# Antibody Fv mutations at the surface of a DUF4143 domain-containing protein

The Fv covers a mixed surface on a DUF4143 domain-containing protein from Eubacteriales: a short helix, the loops beside it and the face of neighbouring strands. Hydrophobic and aromatic side chains lie there among charged ones. All structures and effects on binding described here come from a predictive model, and none has been measured in the laboratory.

Target sequence: MGSMEKEILVLMSQVRCATEQQFNKFFSKKRKIMKSPHKKTLRKMCREFTLKKYPCNVVYGEYKDSSGIYYLNGGKTYKGKELLKVILGSEIVLKMESSGYEIKRFYRNVTVDKDKYDIYIEYVDKDKKLKQKLIDIKLTEVFKMSKYKNLHAKVLNSTIPFYEVPEVLLISQDNNFDKKRLMSINENVKIVDIKLENLIKYL

Starting design: VH: EVQLQQSGVELVRAGSSVKMSCKASGYDTSFSIDNWVKQRPGQGLEWIGYNRAYNGKTTYNEKFKGKTTLTVDKSSNTAYMQLRSLTSEDSAVYFCARHAFNKKKPGRQYWGQGTTLTVSS VL: DIQMTQIPSSLSASLGDRVSISCRASQDISDYVNWYQQKPDGTIKLLIYFAAFLLSGVPSRFSGSGSGTDYSLTISNLEQEDIATYFCQQFFGRRPTFGGGTKLEIK

Predicted starting complex, target first:
Amino acid sequence: MGSMEKEILVLMSQVRCATEQQFNKFFSKKRKIMKSPHKKTLRKMCREFTLKKYPCNVVYGEYKDSSGIYYLNGGKTYKGKELLKVILGSEIVLKMESSGYEIKRFYRNVTVDKDKYDIYIEYVDKDKKLKQKLIDIKLTEVFKMSKYKNLHAKVLNSTIPFYEVPEVLLISQDNNFDKKRLMSINENVKIVDIKLENLIKYL
Amino acid sequence: EVQLQQSGVELVRAGSSVKMSCKASGYDTSFSIDNWVKQRPGQGLEWIGYNRAYNGKTTYNEKFKGKTTLTVDKSSNTAYMQLRSLTSEDSAVYFCARHAFNKKKPGRQYWGQGTTLTVSS
Amino acid sequence: DIQMTQIPSSLSASLGDRVSISCRASQDISDYVNWYQQKPDGTIKLLIYFAAFLLSGVPSRFSGSGSGTDYSLTISNLEQEDIATYFCQQFFGRRPTFGGGTKLEIK
Repeated sequence: MGSMEKEILVLMSQVRCATEQQFNKFFSKKRKIMKSPHKKTLRKMCREFTLKKYPCNVVYGEYKDSSGIYYLNGGKTYKGKELLKVILGSEIVLKMESSGYEIKRFYRNVTVDKDKYDIYIEYVDKDKKLKQKLIDIKLTEVFKMSKYKNLHAKVLNSTIPFYEVPEVLLISQDNNFDKKRLMSINENVKIVDIKLENLIKYL
Repeated sequence: EVQLQQSGVELVRAGSSVKMSCKASGYDTSFSIDNWVKQRPGQGLEWIGYNRAYNGKTTYNEKFKGKTTLTVDKSSNTAYMQLRSLTSEDSAVYFCARHAFNKKKPGRQYWGQGTTLTVSS
Repeated sequence: DIQMTQIPSSLSASLGDRVSISCRASQDISDYVNWYQQKPDGTIKLLIYFAAFLLSGVPSRFSGSGSGTDYSLTISNLEQEDIATYFCQQFFGRRPTFGGGTKLEIK
């Protein structure tokens, strides 16, 4: 098994699915020995039934991905808004991995107290400190800021053992939130654009 | 800085009850979990239970159900533990420990100095 | 409940030595381990959280490691103030449990 195949397997075991565009971005930050060496490996893994490839045509505002999407064989597949959330989750992981962050845990669809969050991520930052964050992906204009109220108390009622009050990364296409009201509810909520251009800033 | 001040030494007769206190003071008295821990002489630490300040929920180690009652008076920022039907097996040092969260800083763990309980026949 | 088996129960070492204390959990606890120091006067403090992360103000000669069911606390370059009893504690479930403790003495 080649080193690139092992790397793809490690990434896929963590994220469960990723698009060809996401793999292209991830591997473009590596050495440029071959034009697209990962594409050959991905085709091989599909021929061997390690992965399955499906069409992907996701458009949501400025976020676009019309490349193929790869799943671990036997894994759950997604459509619609759920697919967009899953792809954005994979993008976060791959971007963090390619930026040198060590991800300890990545969970989708977690519950804290009675509130649901799209992602929990636990990682080691550049200063070698453990960080715990919650991530929400806002796909509609209807949005309840009240879930972020008293988060410092709500994390005490969670199966996730929080050591600190997590920052919440709110991924949104619309930057015209009432940021003043949001900050008065919870100053630890940070708004990240849907293309994740300012994600690393908050890590 | 948060300090946990526990009530003083208790010498009590078997069969009676005792109620110990753990008062938090300091600038950072945020929401917390108040744990209680038992240490018998020459033995390790044994978790008794906790009270969550946010919702008042109490969780007990099964060994201490029926034996203990954990309460919190939020107005005085004081946690209490009552032990009933005392026997010599209850002679121990009892610690309170608070895991307190600050909105901007990592959570902090604070320990009281311990309350020594001696149960006499 | 998850049992924590801590060894050794006591340890005698010289100043400057490197010592290790181990804890084994009865199941995978996913790095949800704290290490505590209890000084001879009875005071207790947290040294290490999530298996490996030192609290601020804890000397760098302390380190934690391990994964799954097996965890350890290492003290390098022992100093006199390290005389204490050390406890591991799991917090994987809602019912935390402690190891039996390791009493460290300097000979």

Residues are numbered sequentially along each chain shown, not by an antibody numbering scheme. Binder residues are marked HC (heavy chain) or LC (light chain), and unmarked residues belong to the target. Each trial is made from, and compared with, the running best, initially the starting design.

## Trial 1. HC P106L, LC Y32V and LC F91Y

With HC P106L, LC Y32V and LC F91Y together, the Fv is predicted to bind far worse, and the starting design stays. In that design, HC Pro106 in CDR-H3 grazes Tyr163 and Glu164, LC Tyr32 in CDR-L1 rests against Arg105 and Pro161, and LC Phe91 in CDR-L3 also meets Pro161. The variant cannot be placed reliably, so its contacts are unknown. Disturbing both rings around Pro161 is a plausible cause, as is losing a loop-stiffening proline, but the effects cannot be separated.

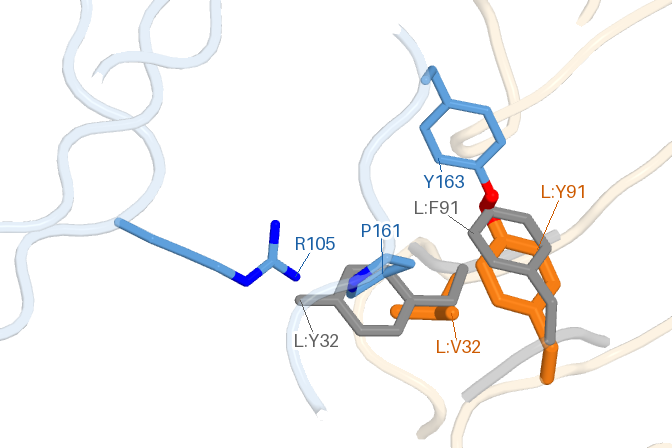
LC F91Y and LC Y32V near target Arg105, Pro161 and Tyr163, with old side chains in gray, new ones in orange and target residues in blue. Each close-up shows one of several predicted models, with close polar atoms joined by dashes; a bond that most other predictions lack is treated as absent in the text.

## Trial 2. HC K104R, LC S30P and LC F53L

The combination of HC K104R, LC S30P and LC F53L underperforms by a wide margin in silico and is dropped. Beforehand, HC Lys104 in CDR-H3 only brushes Glu187, the LC Ser30 backbone in CDR-L1 hydrogen-bonds to Arg105, and LC Phe53 in CDR-L2 covers Val124 and Leu130. No dependable pose emerges afterwards. Proline could distort CDR-L1 and leucine offers less hydrophobic surface than phenylalanine, although neither is tested alone.

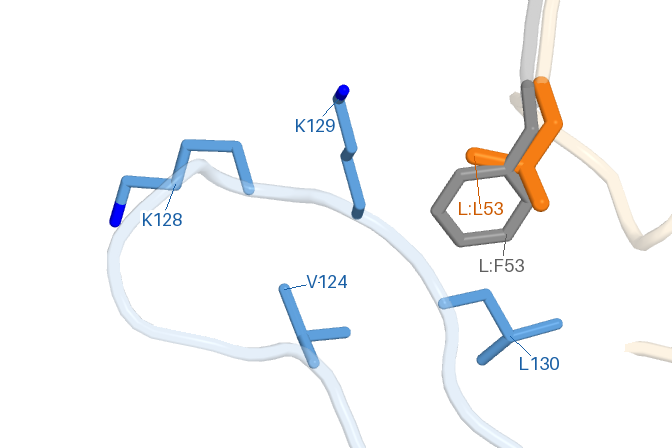
LC F53L beside target Val124, Lys128, Lys129 and Leu130.

## Trial 3. HC G107L

HC G107L makes the Fv much less likely to bind, by the model, and is not kept. HC Gly107 in CDR-H3 forms a backbone-to-backbone hydrogen bond with Tyr163, whereas the leucine variant has no trustworthy placement. Glycine permits close approach and unusual backbone angles, either of which a bulky side chain may prevent.

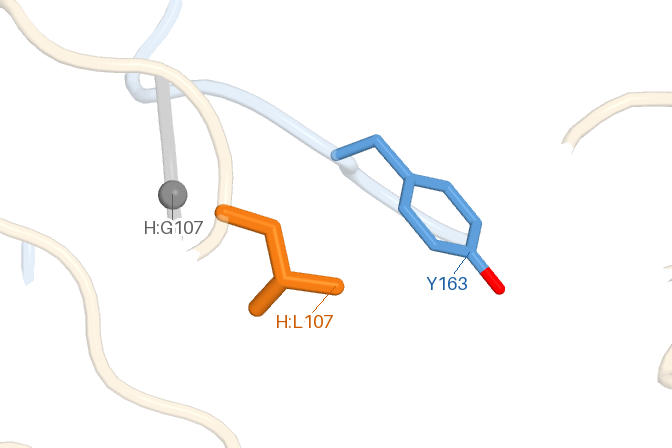
HC G107L next to target Tyr163.

## Trial 4. LC F53E

The LC F53E variant is predicted to bind far worse and is set aside. The original ring lies against Val124 and Leu130 on the target's strands, and with glutamate the model finds no convincing complex. A carboxylate is costly to bury against aliphatic side chains, and the nearby Lys128 and Lys129 apparently offer no adequate compensation.

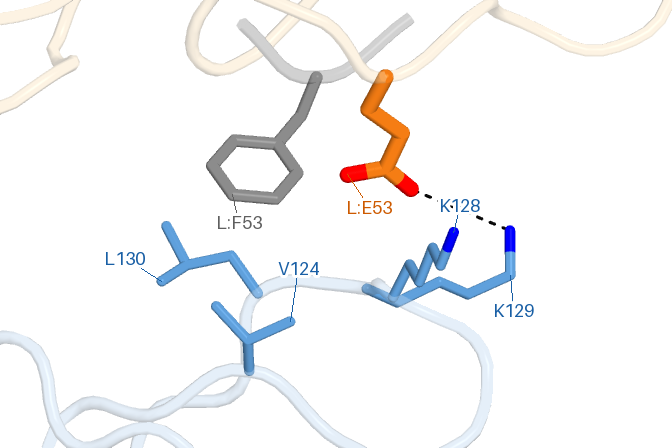
LC F53E with target Val124, Lys128, Lys129 and Leu130.

## Trial 5. LC F50L

LC F50L strongly underperforms in silico, leaving the running best unchanged. LC Phe50 in CDR-L2 spans Leu130 on a strand and Pro161 in a loop, and the pose becomes uncertain without it. Since leucine is also hydrophobic, the result suggests that the reach and flat face of the ring matter here.

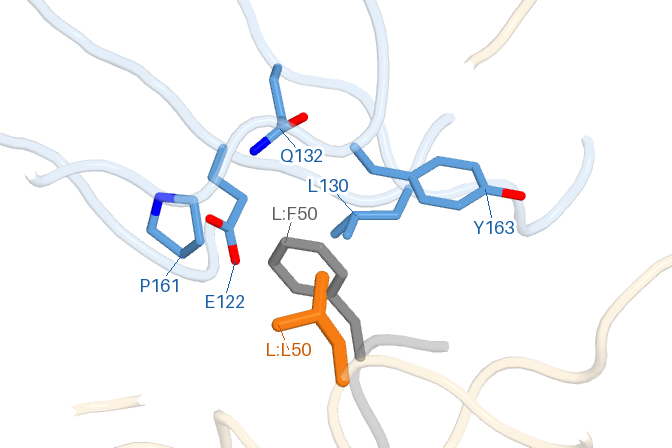
LC F50L among target Glu122, Leu130, Gln132, Pro161 and Tyr163.

## Trial 6. HC G107I

With HC G107I, the Fv is far less likely to bind, by the model, so the glycine stays. As with leucine, no reliable complex remains in which to look for the backbone bond to Tyr163. Isoleucine branches close to the main chain and restricts it further. Both results fit a position with little tolerance for bulk.

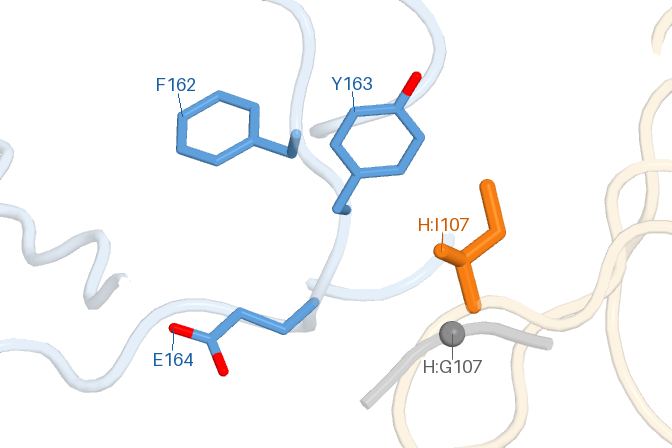
HC G107I alongside target Phe162, Tyr163 and Glu164.

## Trial 7. HC I33R

HC I33R is predicted to bind far better and becomes the running best. Isoleucine at this CDR-H1 position simply leans on Leu156, at the end of the target helix. Arginine keeps that contact and adds a hydrogen bond to the Leu156 backbone. Helix ends expose carbonyl oxygens, so a long side chain with a hydrogen-donating tip is likely a good match.

Elsewhere, HC His99 gains a hydrogen bond to the Tyr163 backbone and LC Phe53 reaches Lys129, while HC Gly107 loses its backbone-to-backbone bond with Tyr163. Some of the benefit may come from this wider adjustment.

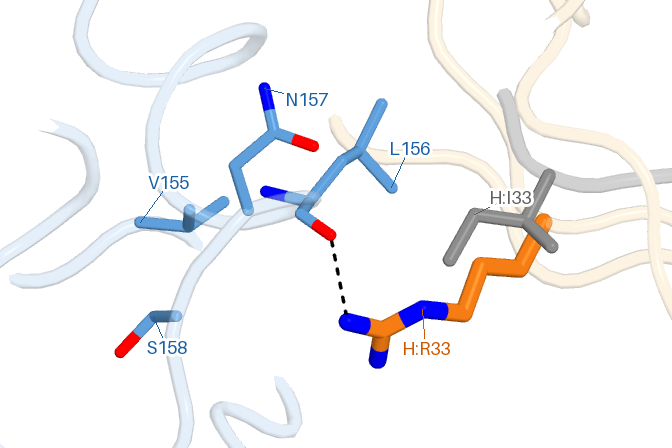
HC I33R near target Val155, Leu156, Asn157 and Ser158.

## Trial 8. HC R52P

The HC R52P variant underperforms in silico and is not carried forward. HC Arg52 in CDR-H2 lies against Leu156 and hydrogen-bonds to its backbone and to Asn157. Proline, short and without a donor, only skims Leu156. New contacts from HC Tyr54 to Lys154 and from LC Tyr32 to Arg105 apparently do not make up for the weaker hold on the helix end.

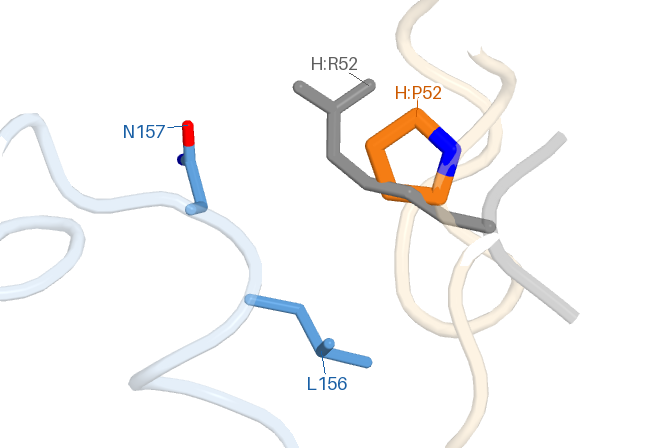
HC R52P beside target Leu156 and Asn157.

## Trial 9. LC D31Y

LC D31Y leaves the Fv much less likely to bind, by the model, and is rejected. LC Asp31 in CDR-L1 forms a salt bridge with target Lys104. Tyrosine instead lies against that lysine and Glu122, hydrogen-bonding to the latter. The HC Gly107 backbone gains a hydrogen bond to Tyr163 and LC Tyr32 gains one to Arg105, while HC Arg52 no longer rests on Leu156. The added contacts do not explain the decline, which may reflect the loss of a negative charge beside target Lys104 and Arg105.

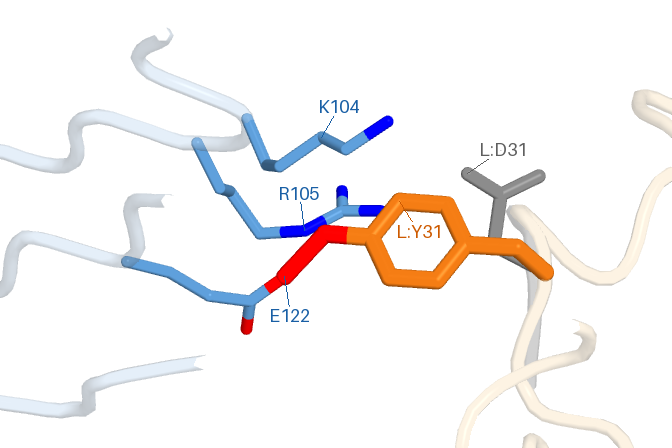
LC D31Y with target Lys104, Arg105 and Glu122.

## Trial 10. HC K103E, LC S30M and LC Y32R

Together, HC K103E, LC S30M and LC Y32R outperform the running best in silico, and all three are carried forward. In CDR-H3, HC Glu103 retains the lysine's contact with His152 and adds a hydrogen bond to it. LC Met30 preserves the backbone bond to Arg105 and also lays its side chain against that residue.

LC Arg32 keeps the tyrosine's contact with Pro161 and forms a salt bridge with Glu122, at the price of sitting near the like-charged Arg105. HC Arg52 loses its bond to the Leu156 backbone. The new pairings plausibly outweigh these costs, but no single mutation can be credited.

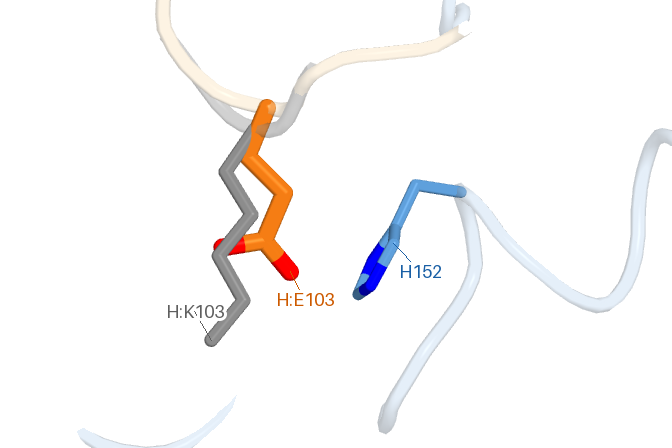
HC K103E next to target His152.

## Trial 11. HC F31S

With HC F31S, the Fv is predicted to bind better, and the variant becomes the running best. Phenylalanine at this CDR-H1 position touches His152 and Ala153 on the helix. Serine maintains both contacts and adds a hydrogen bond to the His152 backbone, while HC Glu103 now meets Val165. A small hydroxyl side chain appears to suit this spot by reaching a backbone group that a phenyl ring cannot hydrogen-bond.

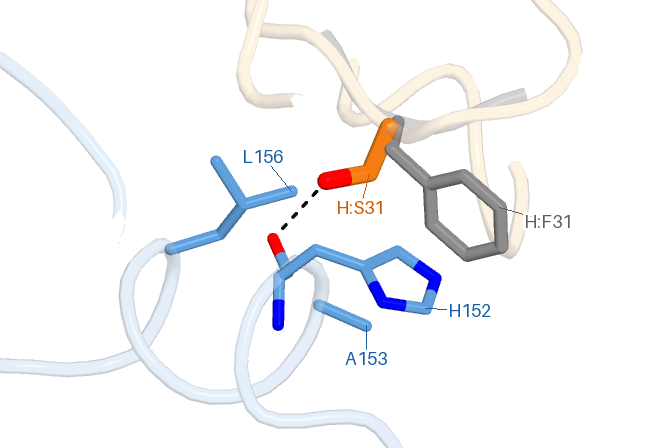
HC F31S near target His152, Ala153 and Leu156.

## Trial 12. HC S31D, HC Y54R and HC N102V

The set HC S31D, HC Y54R and HC N102V is far less likely to bind, by the model, and is discarded. HC Asp31 gives up the serine's contacts with His152 and Ala153 and touches Leu156 instead; a carboxylate cannot donate a hydrogen bond as a hydroxyl does. In CDR-H2, HC Arg54 only grazes Ala153, where tyrosine sat firmly. Position 102 in CDR-H3 remains marginal to Val165.

HC Arg52 gains a bond to the Ala153 backbone, but HC His99 loses its hold on Tyr163 and HC Glu103 leaves Val165. The disruption thus extends beyond the helix and cannot be assigned to one mutation.

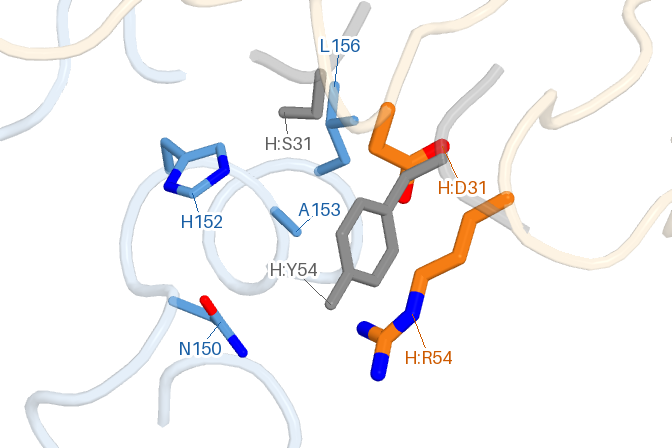
HC S31D and HC Y54R around target Asn150, His152, Ala153 and Leu156.

## Trial 13. HC E103S

HC E103S performs about the same in silico, and the running best keeps its glutamate. Serine loses the hydrogen bond to His152 and the contacts with His152 and Val165, retaining only the bond from its backbone to Asn188. The glutamate side chain therefore seems dispensable, which cautions against attributing the gain in trial 10 to its hydrogen bond.

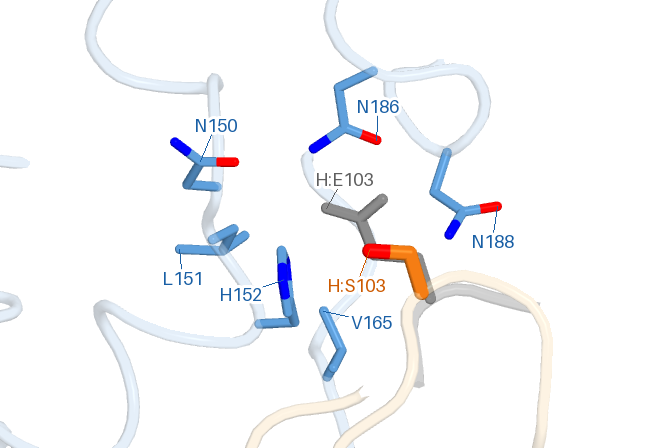
HC E103S among target Asn150, Leu151, His152, Val165, Asn186 and Asn188.

## Trial 14. HC F101Y

The HC F101Y variant is predicted to bind about equally well and is not adopted. Either ring at this CDR-H3 position nestles among Val155, Leu156, Phe162, Glu164 and Val165, between helix and loop. Tyrosine adds a hydrogen bond to the Phe162 backbone, which may only repay the cost of taking its hydroxyl out of water.

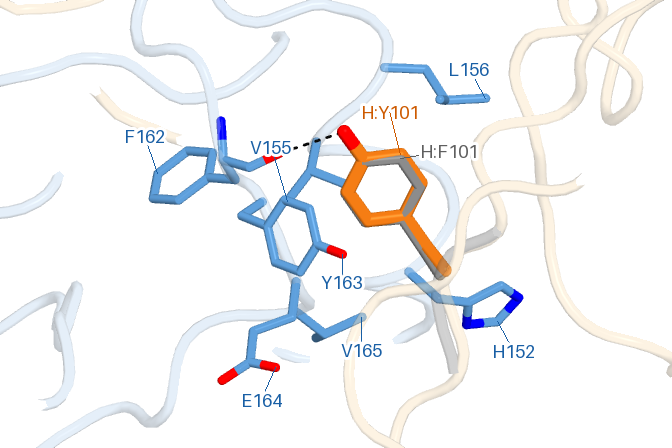
HC F101Y surrounded by target His152, Val155, Leu156, Phe162, Tyr163, Glu164 and Val165.

## Trial 15. HC Y54L, HC H99F and LC F50R

Combining HC Y54L, HC H99F and LC F50R gives an Fv that underperforms severely in silico and is not kept. In the running best, HC Tyr54 meets Ala153, HC His99 in CDR-H3 touches Tyr163 and bonds to its backbone, and LC Phe50 bridges Leu130 and Pro161. The variant's position is unresolved. Phenylalanine cannot make the histidine's hydrogen bond, and trial 5 suggests that losing the LC Phe50 ring could be enough, but the individual shares are unknown.

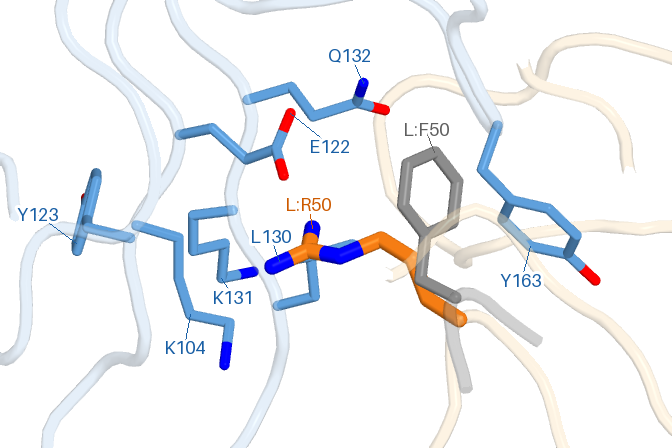
LC F50R, with the variant laid onto the earlier design's pose, near target Lys104, Glu122, Leu130, Gln132 and Tyr163.

## Trial 16. LC M30Q

LC M30Q leaves the Fv about as likely to bind, by the model, so methionine stays. Glutamine preserves both the backbone bond and the side-chain contact with Arg105 and adds a hydrogen bond to Tyr107, while HC Glu103 loses its bond to His152. These similarly long, flexible side chains appear interchangeable here.

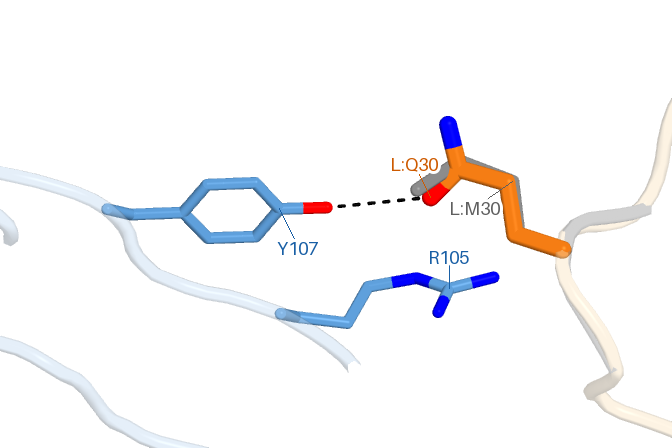
LC M30Q beside target Arg105 and Tyr107.

## Trial 17. HC S32I, HC E103N and HC P106K

With HC S32I, HC E103N and HC P106K, the Fv is predicted to bind far worse, and the running best stands. Position 32 in CDR-H1 hardly reaches Leu156 before or after. HC Asn103 holds none of the glutamate's contacts with His152, Val165 and Asn188, and HC Lys106 lacks the proline's faint contact with Glu164.

HC Lys104 now meets His152, HC Lys105 pairs backbones with Val165, and HC Tyr54 reaches Lys154. Meanwhile, HC Ser31 and HC His99 lose their bonds to the target backbone, and HC Arg52 slips off Leu156. This pattern suggests a rearranged CDR-H3, perhaps through loss of the proline, although that mutation is never isolated.

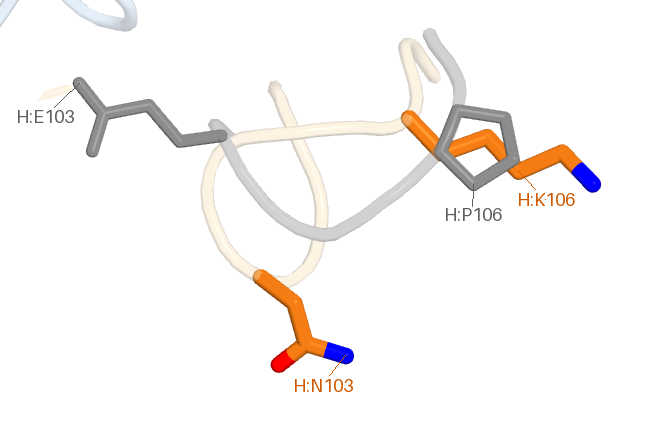
HC E103N and HC P106K, with the old binder laid onto the new pose and no target residue close enough to be drawn.

## The resulting design and what the target favors

The overall best is the design from trial 11, carrying HC F31S, HC I33R, HC K103E, LC S30M and LC Y32R. It is predicted to bind far better than the starting design, with a confidently modelled interface.

Final design: VH: EVQLQQSGVELVRAGSSVKMSCKASGYDTSSSRDNWVKQRPGQGLEWIGYNRAYNGKTTYNEKFKGKTTLTVDKSSNTAYMQLRSLTSEDSAVYFCARHAFNEKKPGRQYWGQGTTLTVSS VL: DIQMTQIPSSLSASLGDRVSISCRASQDIMDRVNWYQQKPDGTIKLLIYFAAFLLSGVPSRFSGSGSGTDYSLTISNLEQEDIATYFCQQFFGRRPTFGGGTKLEIK

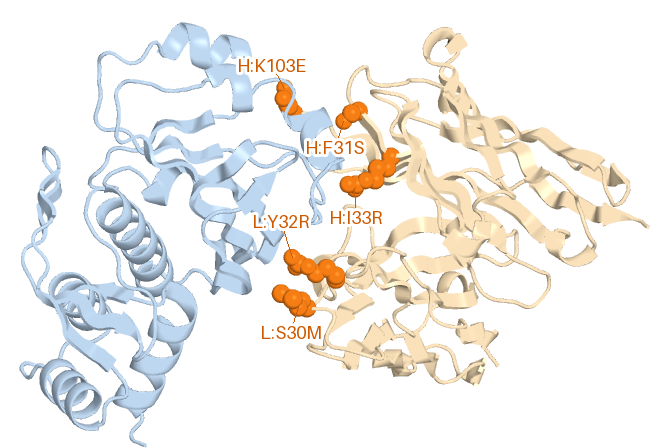
The whole final complex, with the target in pale blue, the binder in pale orange and side chains that differ from the start as orange spheres.

Along the helix from His152 to Leu156, the predictions favor side chains that combine close contact with hydrogen bonding: a small hydroxyl at HC 31, arginine at HC 33 for the Val155 and Leu156 backbone, and arginine at HC 52 for Leu156 and Asn157. The adjoining loop is held by phenylalanine or tyrosine at HC 101, histidine at HC 99 and glycine at HC 107.

On the light chain, the predictions favor aromatic rings at LC 50 and LC 53 over Val124, Leu130 and Pro161, and an acid at LC 31 facing target Lys104 and Arg105. Arginine at LC 32 pairs with Glu122, though its support comes only from a combined trial. LC 30 accepts methionine or glutamine, and HC 103 glutamate or serine.

The changes to avoid, by the model, are bulk at HC 107, proline at HC 52, an acid at LC 53, and loss of the LC 50 ring or the LC 31 charge. An extra hydrogen bond does not by itself ensure better predicted binding. The single mutations that the predictions favor add one to the helix backbone while preserving the contacts already made there.